User: The target is an IDEAL domain-containing protein from Bacillaceae.

Target sequence: MWVLLKRKKNAGYTLFVPSGVRHEYPLVDLTEQKVVGTVIYKDKVYLKVLVNLKEDTVSVEGSVSDLGDLSMDKESYIDMFQSDARFFVNNHISDPQKYYEELNESIN

Starting nanobody, numbered sequentially along the chain: QLQLVESGGGLVQAGGSMRLSCAASGSIIDYKMGWHRQAPGKQRELVAAIFSTSGLYDDSVKGRFTISRDNTKNTVYLQMNSLKVEDTAVYYCARYILSSSIPDYWGQGTQVTVSS

Predicted starting complex, target first:
Amino acid sequence: MWVLLKRKKNAGYTLFVPSGVRHEYPLVDLTEQKVVGTVIYKDKVYLKVLVNLKEDTVSVEGSVSDLGDLSMDKESYIDMFQSDARFFVNNHISDPQKYYEELNESIN
Amino acid sequence: QLQLVESGGGLVQAGGSMRLSCAASGSIIDYKMGWHRQAPGKQRELVAAIFSTSGLYDDSVKGRFTISRDNTKNTVYLQMNSLKVEDTAVYYCARYILSSSIPDYWGQGTQVTVSS
Repeated sequence: MWVLLKRKKNAGYTLFVPSGVRHEYPLVDLTEQKVVGTVIYKDKVYLKVLVNLKEDTVSVEGSVSDLGDLSMDKESYIDMFQSDARFFVNNHISDPQKYYEELNESIN
Repeated sequence: QLQLVESGGGLVQAGGSMRLSCAASGSIIDYKMGWHRQAPGKQRELVAAIFSTSGLYDDSVKGRFTISRDNTKNTVYLQMNSLKVEDTAVYYCARYILSSSIPDYWGQGTQVTVSS
């Protein structure tokens, strides 16, 4: 069993952003097919994206420009949240964090 | 079953440049892709990842390496400039489960050797 693989899966994304830029999904509504993604740095939300798959619309609040090279650009985050939203809804995943945690544990 | 094949490695002098390619046997358009490396006696470490058009980098390679992709060719690139001896490693291409940090496919690796 490789400690590297376990650590890499849990910490790999953090290594790209040593100052702690991360993203979360505070809302996944499978019935309404709505997903909210947020970009967070030091406990502050910088970008909030609402993906509505029923209406094929995206609403965006905030900006990542103050994060400079610590984060992806805004357009890339929008693309990412749209792709993730389709995946969560199509696979009936209402809790992405739990889903990823269970995948990591299956390695052990 | 997706296959990832790295190419472009070899021997290069310190200060030189090298470009790695990773050809995928299927579509990568909705996936985060990454490059990892493993030096002799060390654990495999993440070097760079890309989603859409945005690359993110480990601090040790920032400003020297550039990750890019060509979705029409299902190929990911790593341009490595100002190479140092400590960049010597086997470089692996990875596809992640969409935007996650959980890899589901790995290439076989390509050796990069930087001589002083």

Model: Every structure and every effect on binding here comes from a computational prediction rather than a measurement.

User: What does the binder swap F51->Y in CDR2 do?

Model: Predicted affinity is lower. The phenylalanine rests against target D79 and M80, while the tyrosine design cannot be placed reliably, so contacts do not explain the added hydroxyl's effect. The starting design remains the running best.

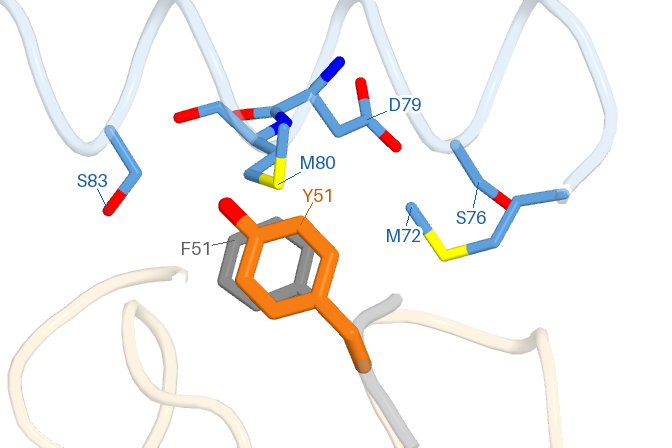
F51->Y near target D79 and M80, with the old side chain gray, the new one orange and target residues blue. Each close-up shows one of several predicted models, with close polar atoms joined by dashes; a bond that most other predictions lack is treated as absent in the text.

User: What about K32->V in CDR1?

Model: This design ranks lower and is dropped. The lysine has no consistent target partner, and valine leaves the binding mode uncertain, so the cause is unclear.

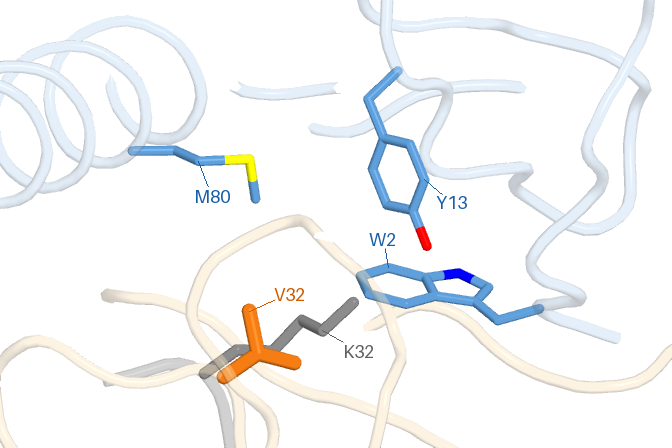
K32->V with target W2, Y13 and M80.

User: And T53->N in CDR2?

Model: Predicted affinity is about the same, so threonine stays. It grazes target D73 and S76, whereas asparagine grazes only S76. The binder shifts, and its S54 loses a backbone hydrogen bond to target S76, apparently at little cost.

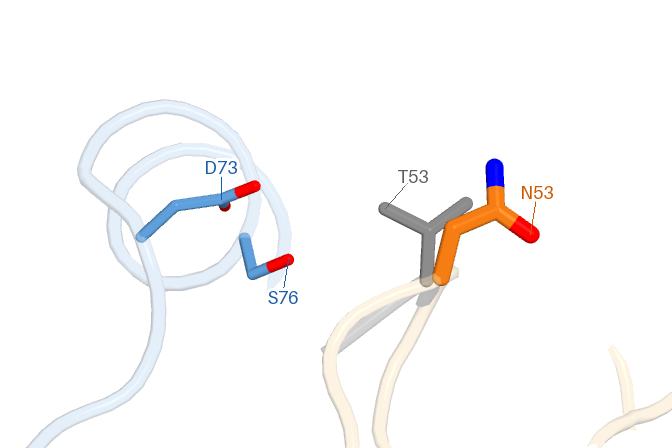
T53->N beside target D73 and S76.

User: How do D30->N, F51->Y, T53->G and I97->P fare together?

Model: The combination is computed to be unfavorable and is discarded. Beforehand, D30 in CDR1 hydrogen-bonds to target S83 and forms a salt bridge with target R86, while I97 in CDR3 meets target L103. No dependable complex emerges afterward, and no single swap can be blamed.

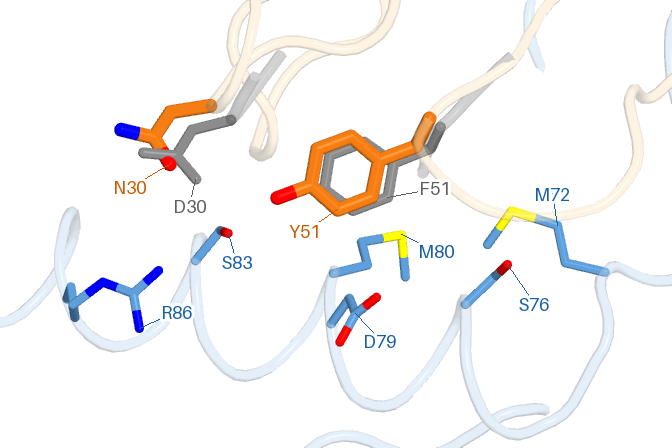
F51->Y and D30->N, overlaid on the earlier pose, near target M80, S83 and R86.

User: What happens with K32->F?

Model: Predicted affinity is higher, making this the running best. Where lysine had no steady partner, phenylalanine lies against target L15, M72 and M80, a nonpolar patch that probably suits a ring better than a charge. The binder repositions: its L98 reaches target Y99 and Y100, and its I102 reaches target Y13, though its D30 loses the hydrogen bond to target S83.

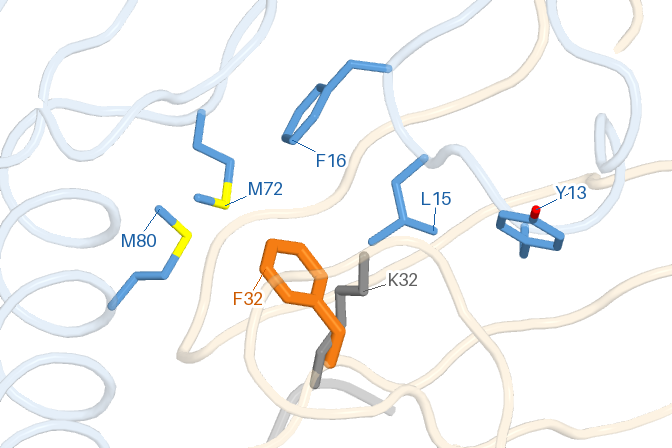
K32->F among target L15, M72 and M80.

User: What about S99->R, S101->H and P103->S in CDR3?

Model: The design ranks about level, so the running best stands. Binder S99 hydrogen-bonds to target Y25 and D84; arginine instead forms a salt bridge with D84 and leans on target H23 and M80. Histidine trades serine's contacts with target Y13, T14 and L15 for a hydrogen bond to target N104. The pose moves, and binder positions 102 and 103 leave target Y13. Gains and losses may cancel.

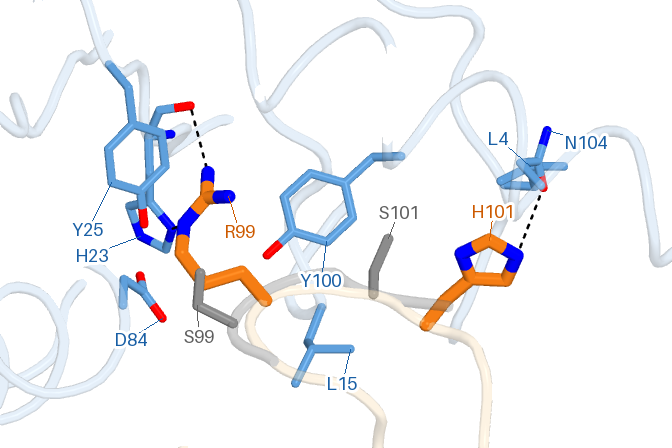
S99->R and S101->H with target H23, D84 and N104.

User: And S101->G alone?

Model: The predicted effect is positive, and glycine joins the running best. Serine hydrogen-bonds to the backbone of target Y13 and T14 and touches target L15, whereas glycine only brushes target F16. Binder L98 also loses target Y99. These losses do not explain the gain.

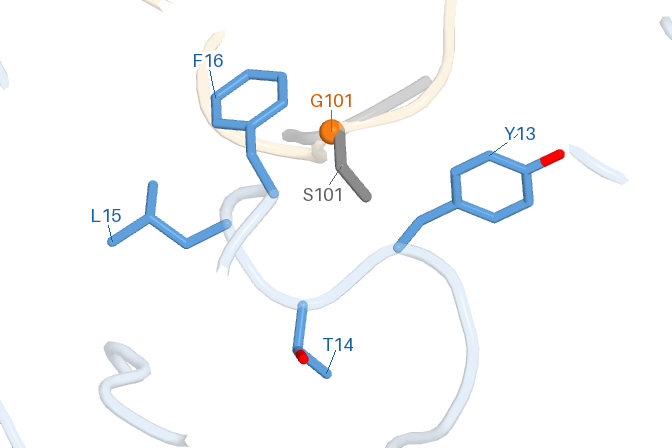
S101->G beside target Y13, T14, L15 and F16.

User: What does S99->L do?

Model: It ranks lower, so serine stays. Here serine hydrogen-bonds to target H23 and D84. Leucine keeps the contact with target M80 and adds target Y100, but its side chain cannot form those bonds, probably leaving the acidic D84 poorly satisfied. Binder I102 also exchanges target Y100 for I107.

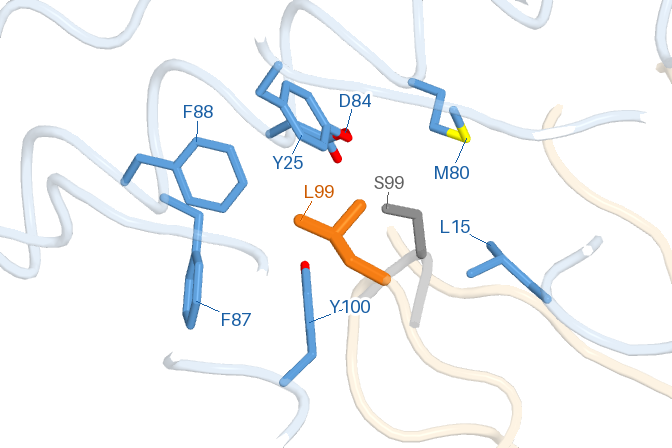
S99->L near target M80, D84 and Y100.

User: How about T53->R?

Model: The predicted effect is neutral, and the swap is not adopted. Arginine replaces threonine's glancing contacts with a salt bridge to target D73 and packing against target E75, while binder S52 settles against target S76. The charges match, but the cost of shedding water may offset their attraction.

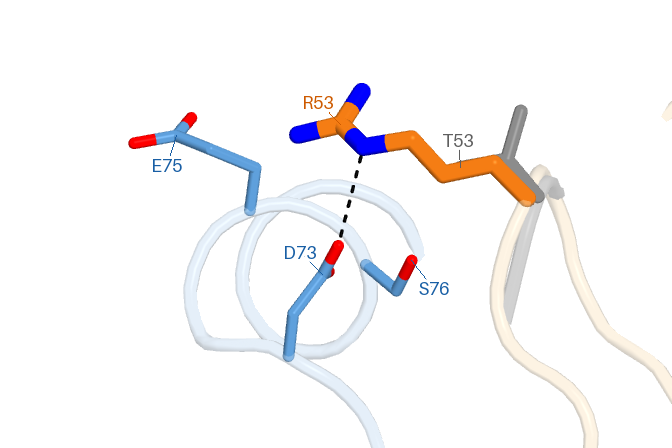
T53->R with target D73, E75 and S76.

User: What does F51->Y do on the current running best?

Model: Predicted affinity is essentially unchanged, and phenylalanine stays. Either ring sits against target D79 and M80, and the hydroxyl adds no bond. Its earlier penalty seems to depend on the surrounding sequence.

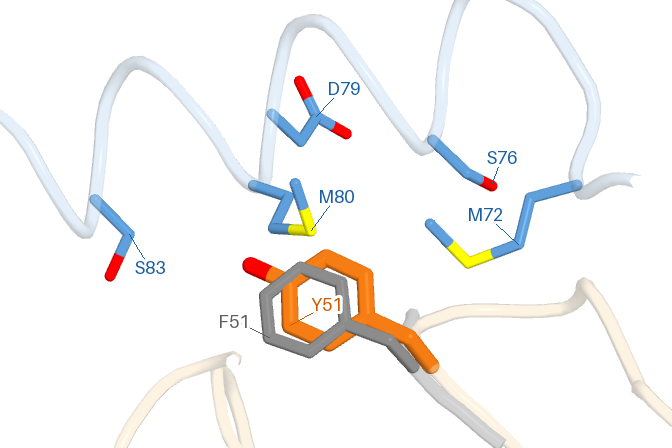
F51->Y near target D79, M80 and S83.

User: What about D58->S in CDR2 with S100->Y and I102->E in CDR3?

Model: This design ranks far lower and is dropped. Binder I102 lies against target Y100 and N104, but glutamate only skims target N104 and I107. The new tyrosine adds contact with target H23, position 58 loses its faint touch on target P18, and binder K62 loses a salt bridge to target D69. A charge may suit the largely nonpolar surface at 102 poorly, though that swap is not isolated.

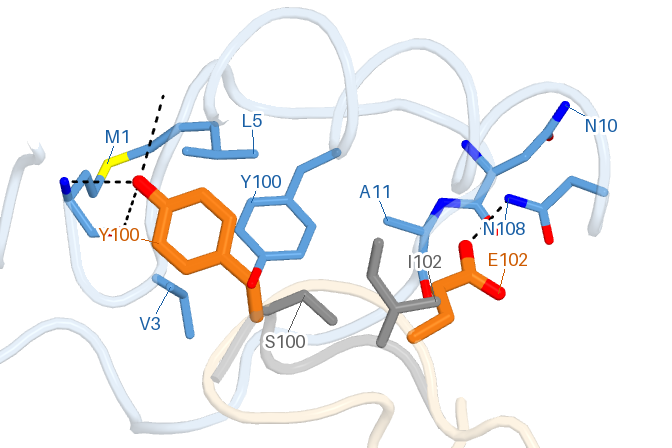
S100->Y and I102->E with target residues including Y100 and N108.

User: And D30->N, T53->R, L98->G and P103->A?

Model: Together they are computed to be favorable, and all enter the running best. Binder N30 gains a backbone hydrogen bond to target S83, and arginine pairs with target D73. Glycine gives up leucine's packing on target F87 and Y100, and alanine has no steady partner. Binder I102 moves from target Y100 onto L103 and I107, while binder S99 loses its bond to target H23. The new contacts may outweigh the losses, but the credit cannot be divided.

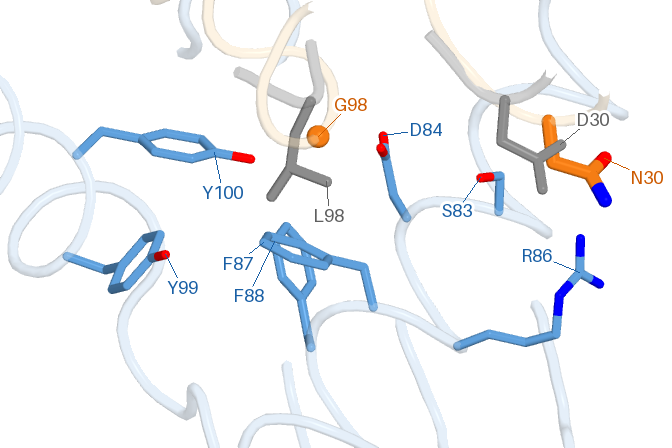
L98->G and D30->N near target S83, F87 and Y100.

User: What comes of F32->A, R53->N and L56->N?

Model: Predicted affinity is much lower, so none is kept. In the running best, F32 covers target L15, M72 and M80, R53 pairs with target D73, and L56 in CDR2 meets target F16, S71 and M72. The new design has no reliable placement, so lost nonpolar packing is only a plausible cause.

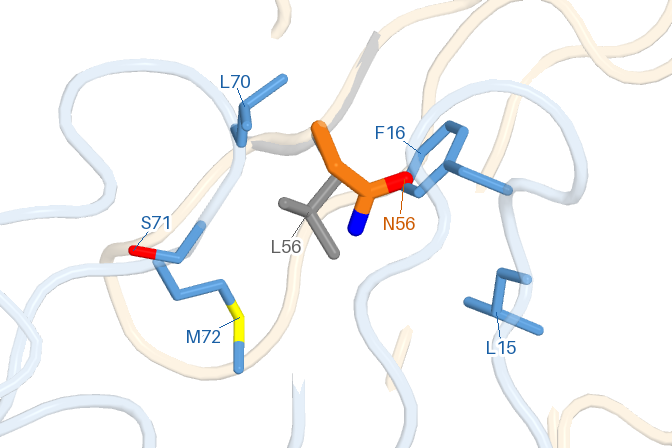
L56->N, overlaid on the earlier pose, with target F16, S71 and M72.

User: How about A49->F, F51->S, G98->Y and S99->F?

Model: The predicted effect is strongly negative, and the running best holds. Beforehand, A49 in CDR2 fits against target L15 and F16, binder F51 spans target M72, D79, M80 and S83, and binder S99 bonds to target Y25 and D84. Crowding, lost packing or lost hydrogen bonds could each matter, but the new complex is too uncertain to tell.

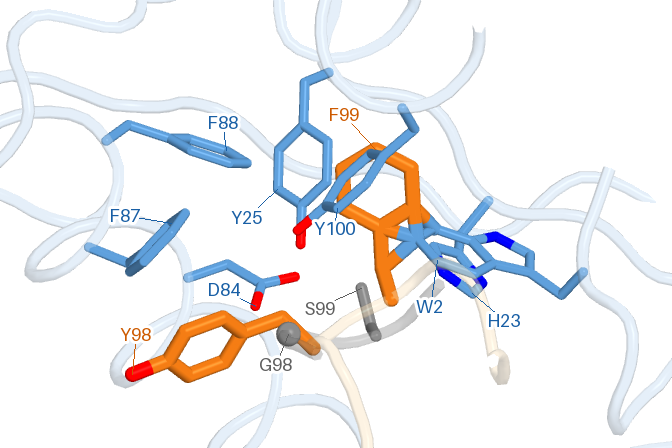
S99->F and G98->Y near target Y25, D84 and F87.

User: What about F32->L, G98->Y and G101->L?

Model: This design ranks higher and becomes the running best. Where glycine made only faint contact, binder Y98 nestles among target Y13, D84, F87, F88 and Y99. Binder L101 sits against target L15, which binder positions 32 and 96 release, and the leucine at 32 just brushes target M80. Binder F51 and S99 gain backbone hydrogen bonds to target S76 and D84, respectively. Filling the aromatic cluster plausibly helps, although the swaps are not separated.

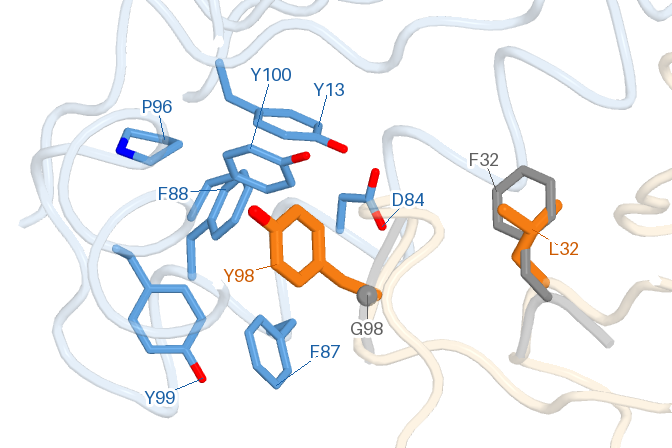
G98->Y and F32->L with target Y13, F87, F88 and Y99.

User: And N30->G, Y98->G, L101->S and A103->P?

Model: They are computed to be highly unfavorable and are set aside. Glycine at 98 loses the aromatic cluster, and position 30 loses its bond to target S83, though serine still meets target L15. As the pose shifts, binder I97 leaves target F87, and binder S99 loses its backbone bond to target D84. This fits a supporting role for the tyrosine without proving it.

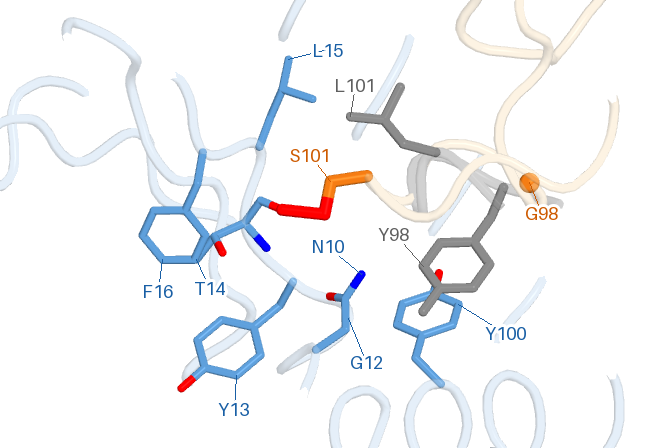
Y98->G and L101->S near target Y13, L15 and Y100.

User: What do L32->F, R53->H and S99->G do?

Model: Predicted affinity is far lower, leaving the running best unchanged. Binder R53 forms salt bridges with target D73 and E75, which a mostly neutral histidine is unlikely to match, and glycine lacks the hydroxyl that binder S99 offers target D84. Phenylalanine at 32 was favorable earlier, so the other swaps are likelier causes, but there is no trustworthy pose to check.

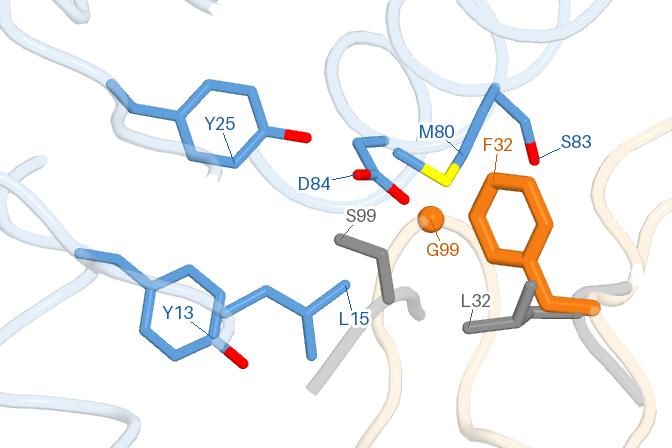
S99->G and L32->F, overlaid on the earlier pose, with target L15, M80 and D84.

User: How do S52->G, S99->P and I102->V fare?

Model: The design ranks much lower and is not kept. Binder S52 and S99 hydrogen-bond to target D79 and D84, respectively, and binder I102 touches target Y100, L103, N104 and I107. The swaps remove those hydroxyls and shorten the nonpolar side chain. Any of this might matter, but the resulting arrangement is unresolved.

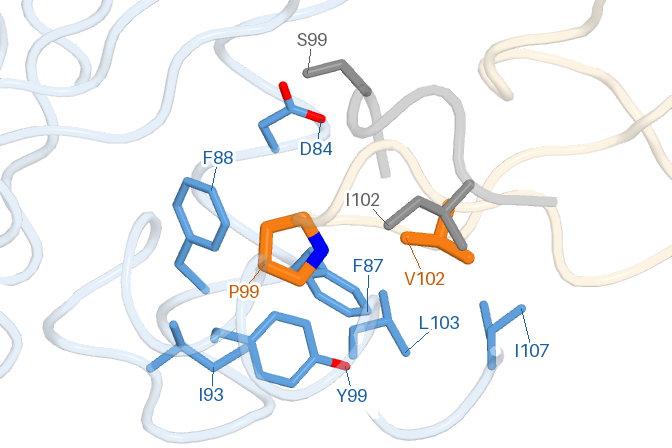
S99->P and I102->V near target D84, L103 and I107.

User: What about S99->L alone on this running best?

Model: The predicted effect is strongly negative, so serine stays. It rests on target M80 and bonds to target D84 through both backbone and side chain. The leucine design finds no convincing placement, which again suggests that D84 needs a polar partner here.

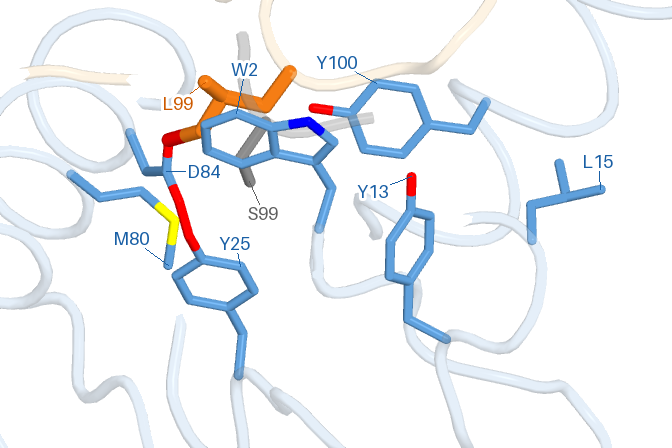
S99->L with target Y25, M80 and D84.

User: Which design is best overall?

Model: The one carrying D30->N, K32->L, T53->R, L98->Y, S101->L and P103->A. It ranks far higher than the start, and its interface is predicted with confidence.

Final sequence: QLQLVESGGGLVQAGGSMRLSCAASGSIINYLMGWHRQAPGKQRELVAAIFSRSGLYDDSVKGRFTISRDNTKNTVYLQMNSLKVEDTAVYYCARYIYSSLIADYWGQGTQVTVSS

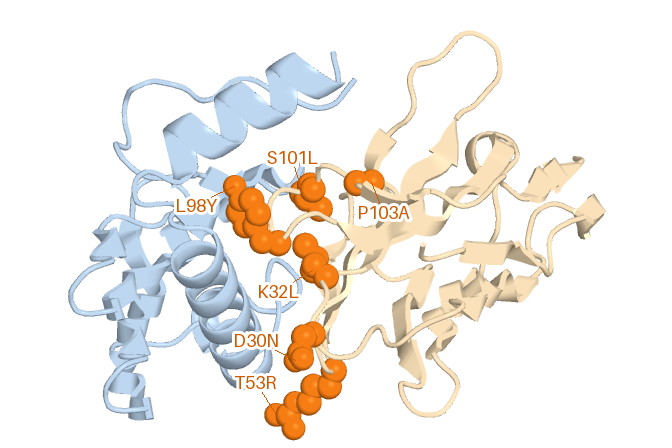
The whole final complex, with the target pale blue, the binder pale orange and side chains that differ from the start as orange spheres.

User: What does this target want from a binder?

Model: The predictions favor hydrogen-bond donors facing its acidic residues, surrounded by nonpolar packing. In CDR2, that means F51 against target M72 and M80, L56 against target V17 and M72, and serines at 52 and 54 bonding to target D79 and to D73 and S76, respectively. Arginine at 53 complements target D73 and E75 but is neutral alone.

In CDR3, the clearest preference is a donor at 99 for target D84: serine serves, and arginine is tolerated in one combination. The best design also puts I97 and Y98 against the patch around target F87, and I102 along the target helix from Y100 to I107, although glycine at 98 appears in a favorable design too. Target L15 seems to welcome a hydrophobic partner, either binder F32 or L101.

The predictions argue against leucine at 99 and valine at 32, and show no benefit from tyrosine at 51. More tentatively, because those swaps come in groups, they disfavor a charge at 102, bulk at 49, proline at 97 or 99, and small polar replacements for binder F51 or L56.